Engineer: The target is a DNA methylase adenine-specific domain-containing protein from Gammaproteobacteria: MSPETQQLISKALSLIEQSRFRMGTSRFVEAFIDRWAYLQTGLYPAKEEIPAELQPVAFELSHVLSAAMKRDPTSDVLGYVLSMSGFHKKGTNYFPTPPEIGRLMSLIIGSQSSANFYEPCCGSGINAIHWMENLIENHGPEALREASIYLEDIDPLMVKCCMIQLFHYFESRNTTPNMLSIVGIDTLSRRTKNIAYYAEKHSVSAATVAA

The starting design is a 71-residue minibinder: MSEEARAWLERADELYDRYEEQGAESLTEEELAHLSAAATQAAFATGNPDVIFGHPPISKEEWEELLARLE

Here is the predicted structure of the unmutated complex.
């Protein structure tokens, strides 16, 4: 992480600190991410409004975070900011998803000839970013254009952070994948999705109504 | 492209016209989110991510060029 990116992150944390008296920093960050994800995807309108006095802070925060992610697209900018704001990964059992489940997901989706990435507890999406960076470095951006990315997390806040961070990554690398699916779901139970984003090449998917 | 997706993009095109003529303040938050969501989907469909975070609007000509590249 460059010194310039560290300065942008320090500025972001300072902006978040300005919310402490009016909302509390954790509540502000959650409302901020909810609103940012909604404004970018058209999905899942934010339930909590940001008070008028904090709206300029939120606007500047989005600018500062976007600048940091554009400057260092392979650093976990949002993951770091969330951890410093009191959000920690919950419910992990320190065990990766069994390979059998990963293979099954690839077969269900039906792409045997494409590069596929599946991660069931994706968090902010940083592992997907590193996988895509490796793919581009080894095979060029056209390989990413043909790759399919499937991400899941039970925490809808993590799913929203993942969307925002991946979108910045795609912009920074001037390409998009064959398919992107990010869902909020318990991987093992496979219960009804509580949040989802889907995009693919050559087709447009209309926004879904928030659950 | 489905009929639902086509209608969704046609509404986004109408919102681009209003945005270009009257500015962002003429749009509600829901209308701005609709416009951004459509631009984001079009970016994935065409492979052009430049418009994902383009809240300074791209020109109407650039938007129409993007739509033309969708089938």
């Amino acid at each position: 992480m460059s010194p310039e990116t560290q300065q942008l992150i320090s500025k972001a944390l300072s902006l978040i600190e300005q919310s402490r008296f009016r909302m509390g920093t954790s509540r502000f960050v959650e409302a901020f991410i909810d609103r940012w994800a909604y404004l970018q995807t058209g999905l899942y309108p934010a339930k909590e409004e940001i008070p008028a006095e904090l709206q300029p802070v939120a606007f500047e925060l989005s600018h500062v975070l976007s600048a940091a992610m554009k400057r260092d697209p392979t650093s976990d900018v949002l993951g770091y900011v969330l951890s410093m704001s009191g959000f920690h990964k919950k419910g992990t059992n320190y065990f990766p998803t069994p390979p059998e489940i990963g293979r099954l997901m690839s077969l269900i989706i039906g792409s045997q000839s494409s590069a596929n990435f599946y991660e069931p507890c994706c968090g902010s999406g940083i592992n997907a970013i590193h996988w895509m960076e490796n793919l581009i470095e080894n095979h060029g951006p056209e390989a990413l254009r043909e790759a399919s990315i499937y991400l899941e997390d039970i925490d809808p806040l993590m799913v929203k952070c993942c969307m925002i961070q991946l979108f910045h990554y795609f912009e920074s690398r001037n390409t998009t994948p064959n398919m992107l699916s990010i869902v909020g779901i318990d991987t093992l139970s496979r219960r009804t999705k509580n949040i989802a984003y889907y995009a693919e090449k050559h087709s447009v998917s209309a926004a879904t109504v928030a659950a | 492209m489905s009929e639902e997706a086509r209608a969704w993009l046609e509404r986004a095109d109408e919102l681009y016209d209003r945005y270009e003529e009257q500015g962002a303040e003429s749009l509600t938050e829901e209308e701005l989110a609709h416009l951004s969501a459509a631009a984001t989907q079009a970016a994935f469909a065409t492979g052009n991510p430049d418009v994902i975070f383009g809240h300074p609007p791209i020109s109407k000509e650039e938007w129409e060029e993007l739509l033309a590249r969708l089938e």

Where does it sit?

Analyst: Helix 2 crosses the site, from target R35, Y38 and L39 to a largely hydrophobic patch where binder F44 meets target F167, F170, T176, P177, L180 and A199. Binder A5, W8, L9 and L70 gather around target V204, while the loop after helix 2 lies against target Q40 and F167. All structures and binding effects here are computed, and none is measured.

Engineer: Step 1 is H55D, in the binder's loop. What happens?

Analyst: Predicted binding is essentially unchanged, so the starting design remains the incumbent, the design that each new mutation builds on. Neither histidine nor aspartate holds a lasting contact with the target here.

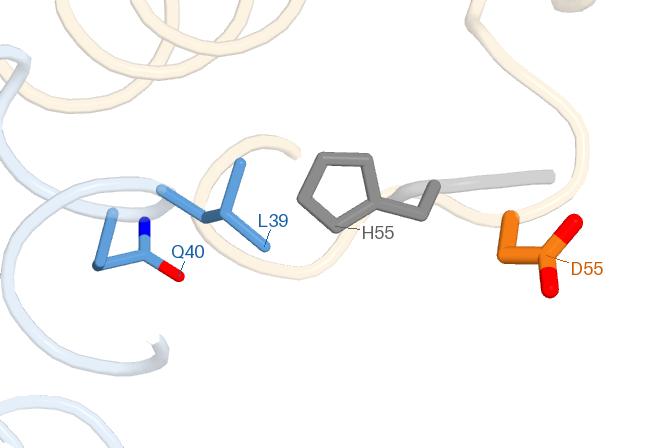
H55D near target L39 and Q40, with the old side chain gray, the new one orange and target residues blue. The close-ups each come from a single predicted structure, whose polar contacts are dashed; the discussion ignores those that don't recur across predictions.

Engineer: What about W8R, in helix 1?

Analyst: It brings a large predicted loss. Tryptophan rests against target V204 and A206, whereas arginine only grazes that loop. A flexible, charged side chain is probably a poor substitute for a broad ring against these nonpolar residues.

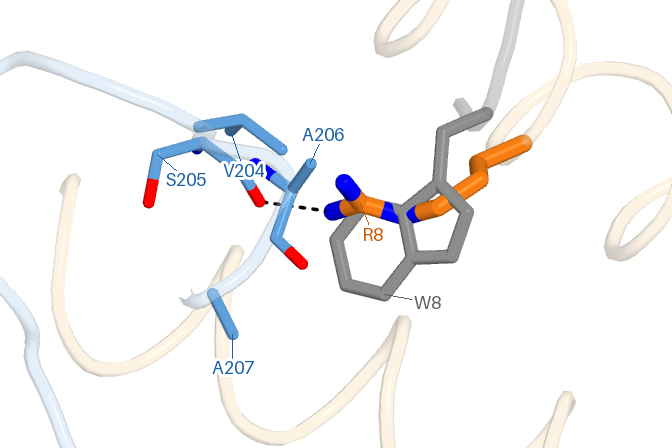
W8R beside target V204, S205 and A206.

Engineer: Step 3 pairs F53H with P56E in the loop.

Analyst: Predicted binding is improved, and both mutations enter the incumbent. Binder position 53 trades packing against target Q40, F167 and H168 for a hydrogen bond to E171. Binder G54 replaces I52 in bonding to target Q40, and binder H55 now reaches target S62 and S66. Position 56 has no stable contact before or after. The loop seems to settle differently, but neither mutation can be credited alone.

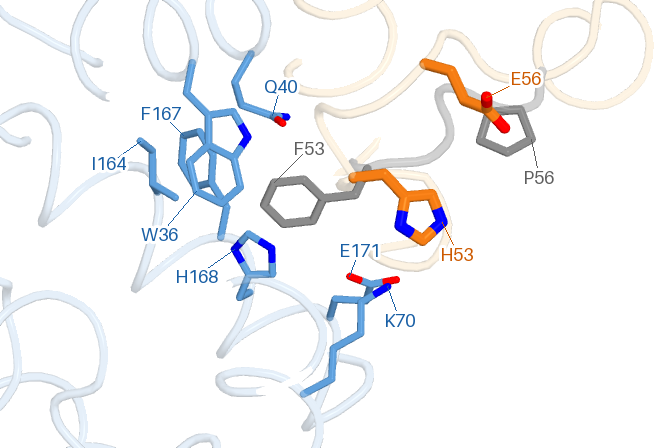
F53H and P56E with target Q40, F167, H168 and E171.

Engineer: How does A45L fare, in helix 2?

Analyst: It is predicted to diminish binding sharply. Alanine's backbone hydrogen-bonds to target R145 and H202. Leucine touches target K201, S203 and V204 but loses both bonds, suggesting that a small side chain lets the backbone come close.

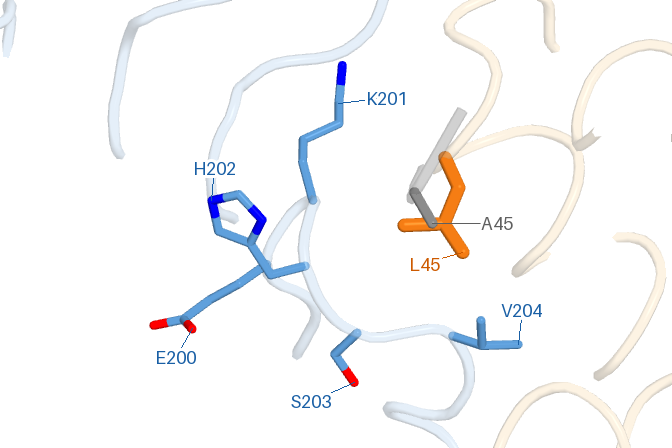
A45L beside target K201, H202, S203 and V204.

Engineer: And E4G, in helix 1?

Analyst: Predicted binding is greatly reduced. Glutamate lies against target A206, and with glycine the binder cannot be placed reliably. That small contact hardly explains so much, though glycine may also destabilize the helix.

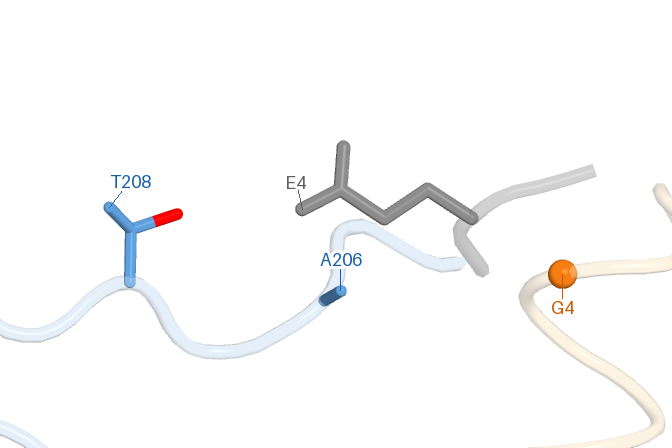
E4G laid onto the earlier pose, near target A206 and T208.

Engineer: Step 6 combines L9V in helix 1 with A33M in helix 2.

Analyst: The pair is predicted to be very harmful. In the incumbent, L9 touches target V204, and A33 fits against target Y38 and L39. The variant's position on the target is uncertain. Valine may be too short or methionine too bulky, but their effects cannot be separated.

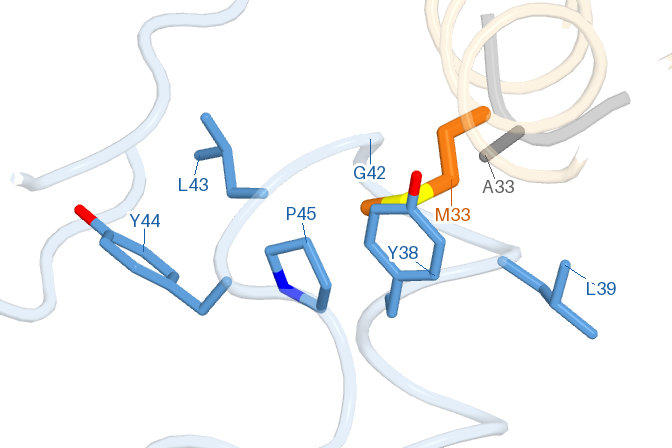
A33M laid onto the earlier pose, near target Y38, L39 and G42.

Engineer: What do Q41Y and F44L do in helix 2?

Analyst: They give a steep predicted loss. Binder Q41 hydrogen-bonds to target Y197 and the backbone of Y198 and S205, while binder F44 covers the hydrophobic patch. No dependable arrangement emerges for the variant. Tyrosine may fail to reproduce the amide's bonds, and leucine may fill the patch less well.

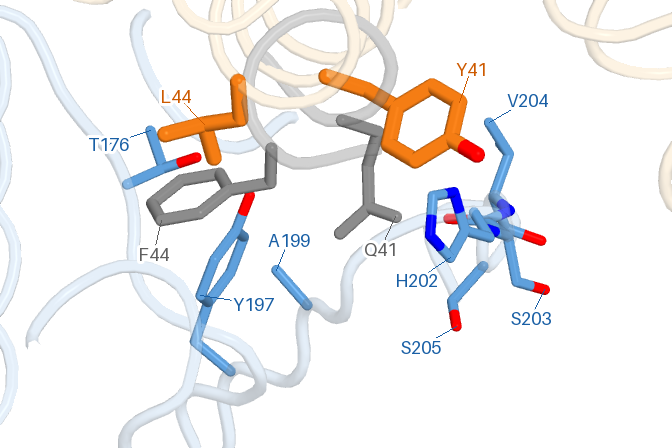
Q41Y and F44L laid onto the earlier pose, with target T176, Y197, A199 and S205.

Engineer: Step 8 puts A37N and T40S in the same helix.

Analyst: They are predicted to be harmless, with no clear gain, so the incumbent stays. Where alanine simply touches target T41, asparagine hydrogen-bonds to its backbone and reaches target L43. Serine gives up threonine's contacts with target Q40 and F167 and bonds to target Y197, which binder Q41 releases. These exchanges may roughly cancel.

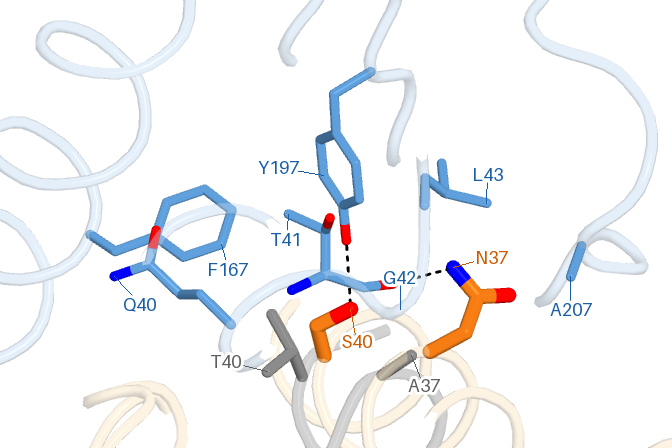
A37N and T40S with target Q40, T41, L43, F167 and Y197.

Engineer: What about G54F, in the loop?

Analyst: It is predicted to boost binding greatly and joins the incumbent. Glycine offers only a backbone hydrogen bond to target Q40. Phenylalanine bonds through its backbone to target W36 and nestles among target Q40, K70, F167, H168 and E171. Its ring probably buries surface that glycine leaves open, including some once covered by binder F53.

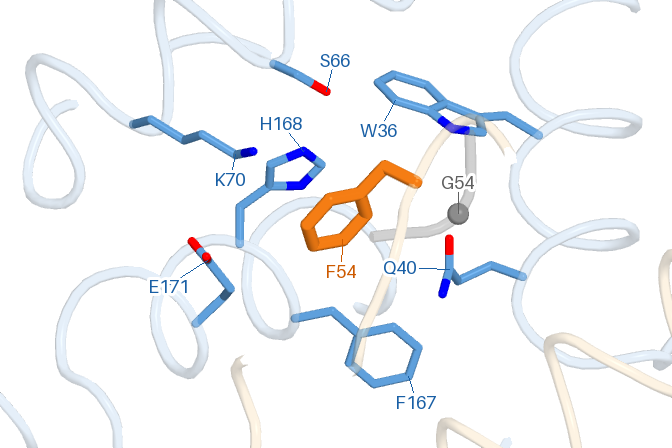
G54F with target W36, Q40, K70, F167, H168 and E171.

Engineer: Step 10 changes both neighbours, with H53N and H55M.

Analyst: Predicted binding is much reduced. Binder H53 has a backbone bond to target Q40, and binder H55 touches target S62 and H63 while bonding to S66. Asparagine takes over the S66 bond, but methionine merely brushes target R35 and L39. Binder F54 also loses its bond to target W36 and its packing against Q40 and K70, so the histidines may help seat that ring.

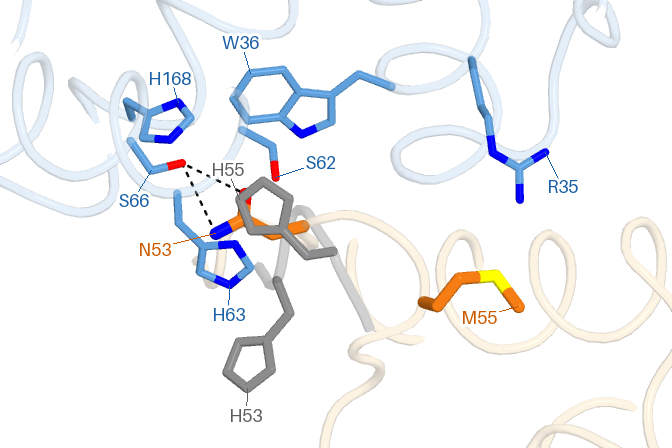
H53N and H55M, with the old binder laid onto the new pose, near target R35, S62, H63 and S66.

Engineer: What does H55D do on this incumbent?

Analyst: Here it is predicted to be harmful. Aspartate touches and hydrogen-bonds to target H63 but gives up S62 and S66. In step 1, histidine has no lasting contacts to lose, which likely explains the difference. A mutation's effect depends on the design around it.

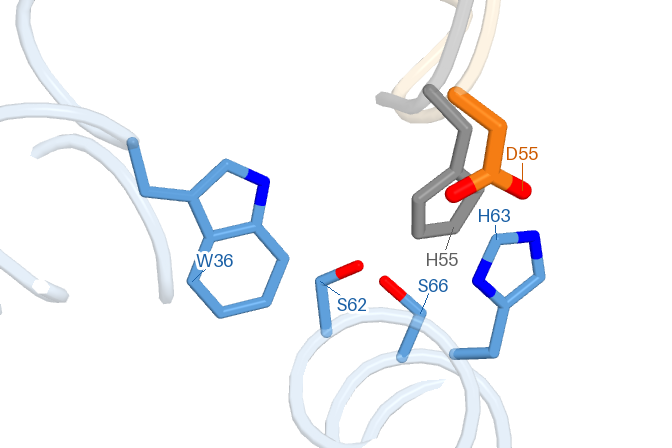
H55D beside target S62, H63 and S66.

Engineer: Step 12 is E30Y with Q41A, both in helix 2.

Analyst: The result is a predicted loss. Position 30 only skims target Y38 with either side chain. Alanine at 41 touches target V204 but cannot make glutamine's bonds to Y197, Y198 and S205. That is the likelier cause, although this step does not isolate it.

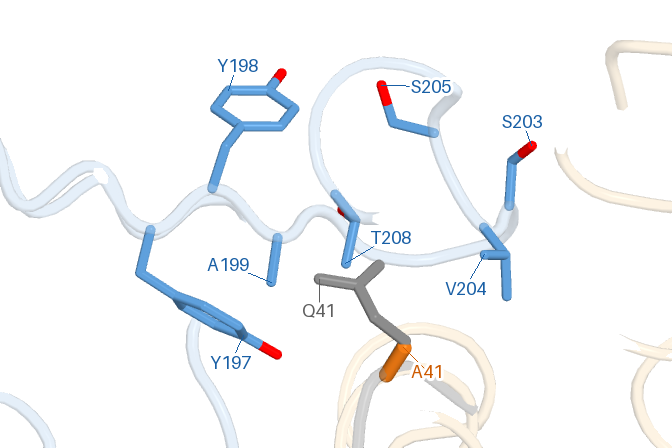
Q41A with target Y197, Y198, V204 and S205.

Engineer: And E29Y, near the start of helix 2?

Analyst: Predicted binding stays about level, and the incumbent keeps E29. Tyrosine replaces the salt bridge to target R35 with packing and a hydrogen bond to that residue's backbone, while still touching target Y38 and L39. The charge appears to be replaceable.

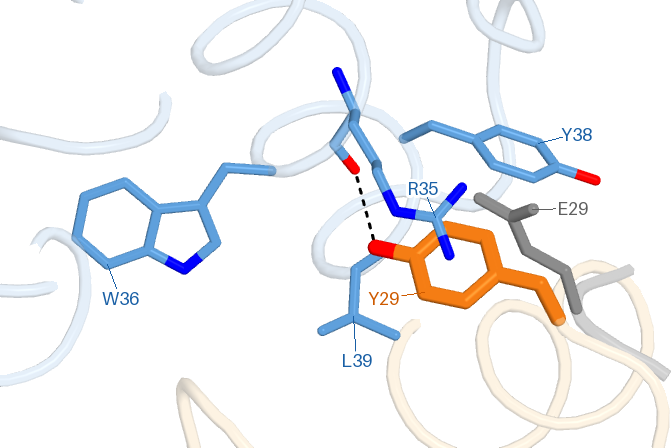
E29Y beside target R35, Y38 and L39.

Engineer: Step 14 brings D50N and I52V into the loop.

Analyst: Together they are predicted to diminish binding severely. Both original residues make only glancing contact, as does the new asparagine. Valine gains packing against target L39 and Q40, plus backbone bonds to W36 and Q40, but binder F54 and H53 lose their bonds to those same residues. The loop may be shifting into a less favorable arrangement.

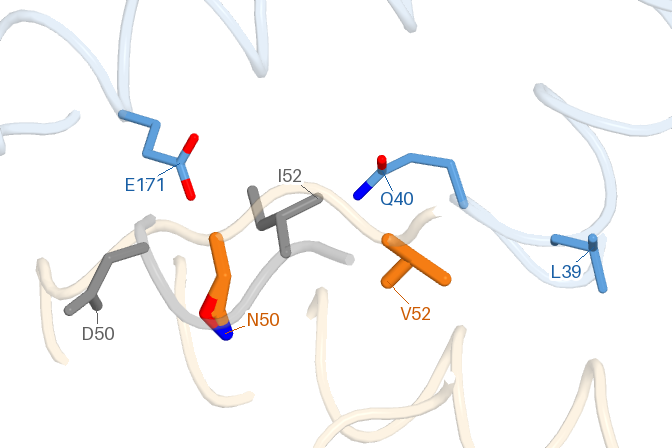
D50N and I52V, with the old binder laid onto the new pose, near target L39, Q40 and E171.

Engineer: How about E4Y in helix 1 with H55Q in the loop?

Analyst: A large predicted loss follows. Position 4 moves from target A206 to V209, and binder A5 leaves target V204. Glutamine keeps histidine's contacts with target H63 and S66 but drops S62. These modest changes do not clearly explain the size of the loss, and either mutation could be responsible.

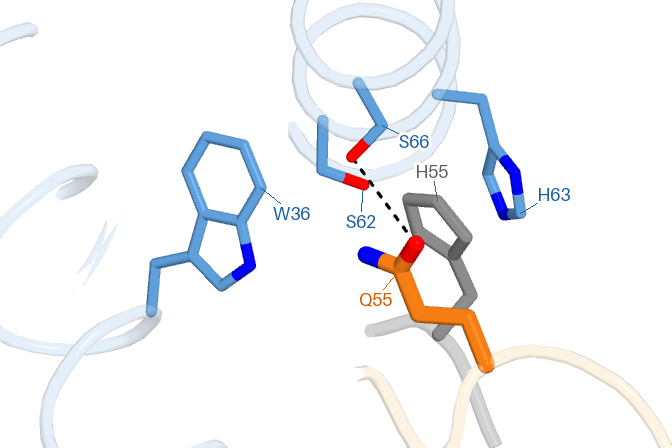
H55Q beside target S62, H63 and S66.

Engineer: Step 16 is Q41V, in helix 2.

Analyst: Predicted binding is strongly reduced. Like alanine, valine touches target V204 and forfeits the bonds to Y197, Y198 and S205, which supports a need for the amide. Valine's branching also suits helices poorly, perhaps explaining why it fares worse than the variant containing alanine.

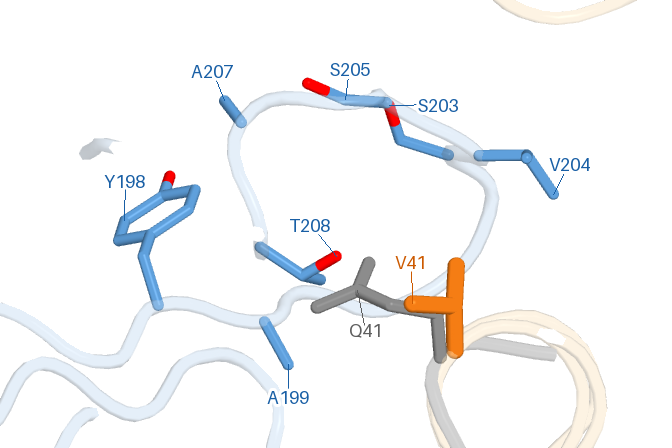
Q41V with target Y198, A199, V204 and S205.

Engineer: Which design comes out best overall?

Analyst: The one carrying F53H, G54F and P56E, with a confidently modelled interface and a large predicted gain over the start: MSEEARAWLERADELYDRYEEQGAESLTEEELAHLSAAATQAAFATGNPDVIHFHEPISKEEWEELLARLE

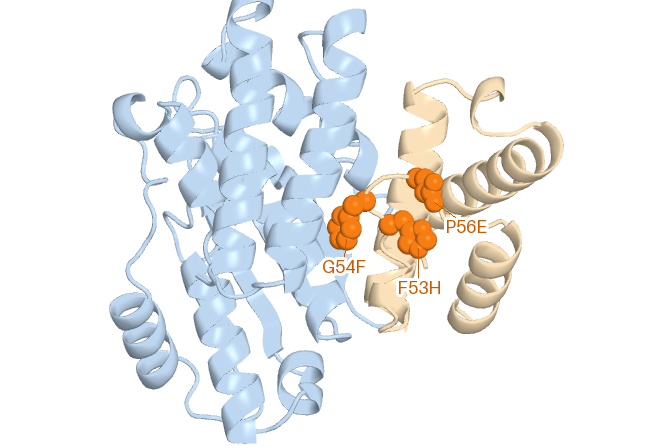
The whole final complex, with the target pale blue, the binder pale orange and side chains that differ from the start as orange spheres.

Engineer: So what does this target want from a binder?

Analyst: On helix 2, the predictions favor glutamine at 41, bonding to target Y197, Y198 and S205, and a small residue at 45, whose backbone reaches target R145 and H202. Binder F44 covers the hydrophobic patch, though no mutation isolates its contribution. On helix 1, they favor nonpolar packing around target V204, notably from binder W8.

In the loop, they favor phenylalanine at 54, against target Q40, F167 and H168, flanked by histidines, with binder H55 reaching target S62, H63 and S66. Binder position 29 tolerates tyrosine, and 37 and 40 tolerate asparagine and serine together.

They argue against glycine at binder position 4, arginine at 8, a nonpolar residue at 41, bulk at 45, aspartate at 55 once it faces the target, and loop mutations that unseat F54.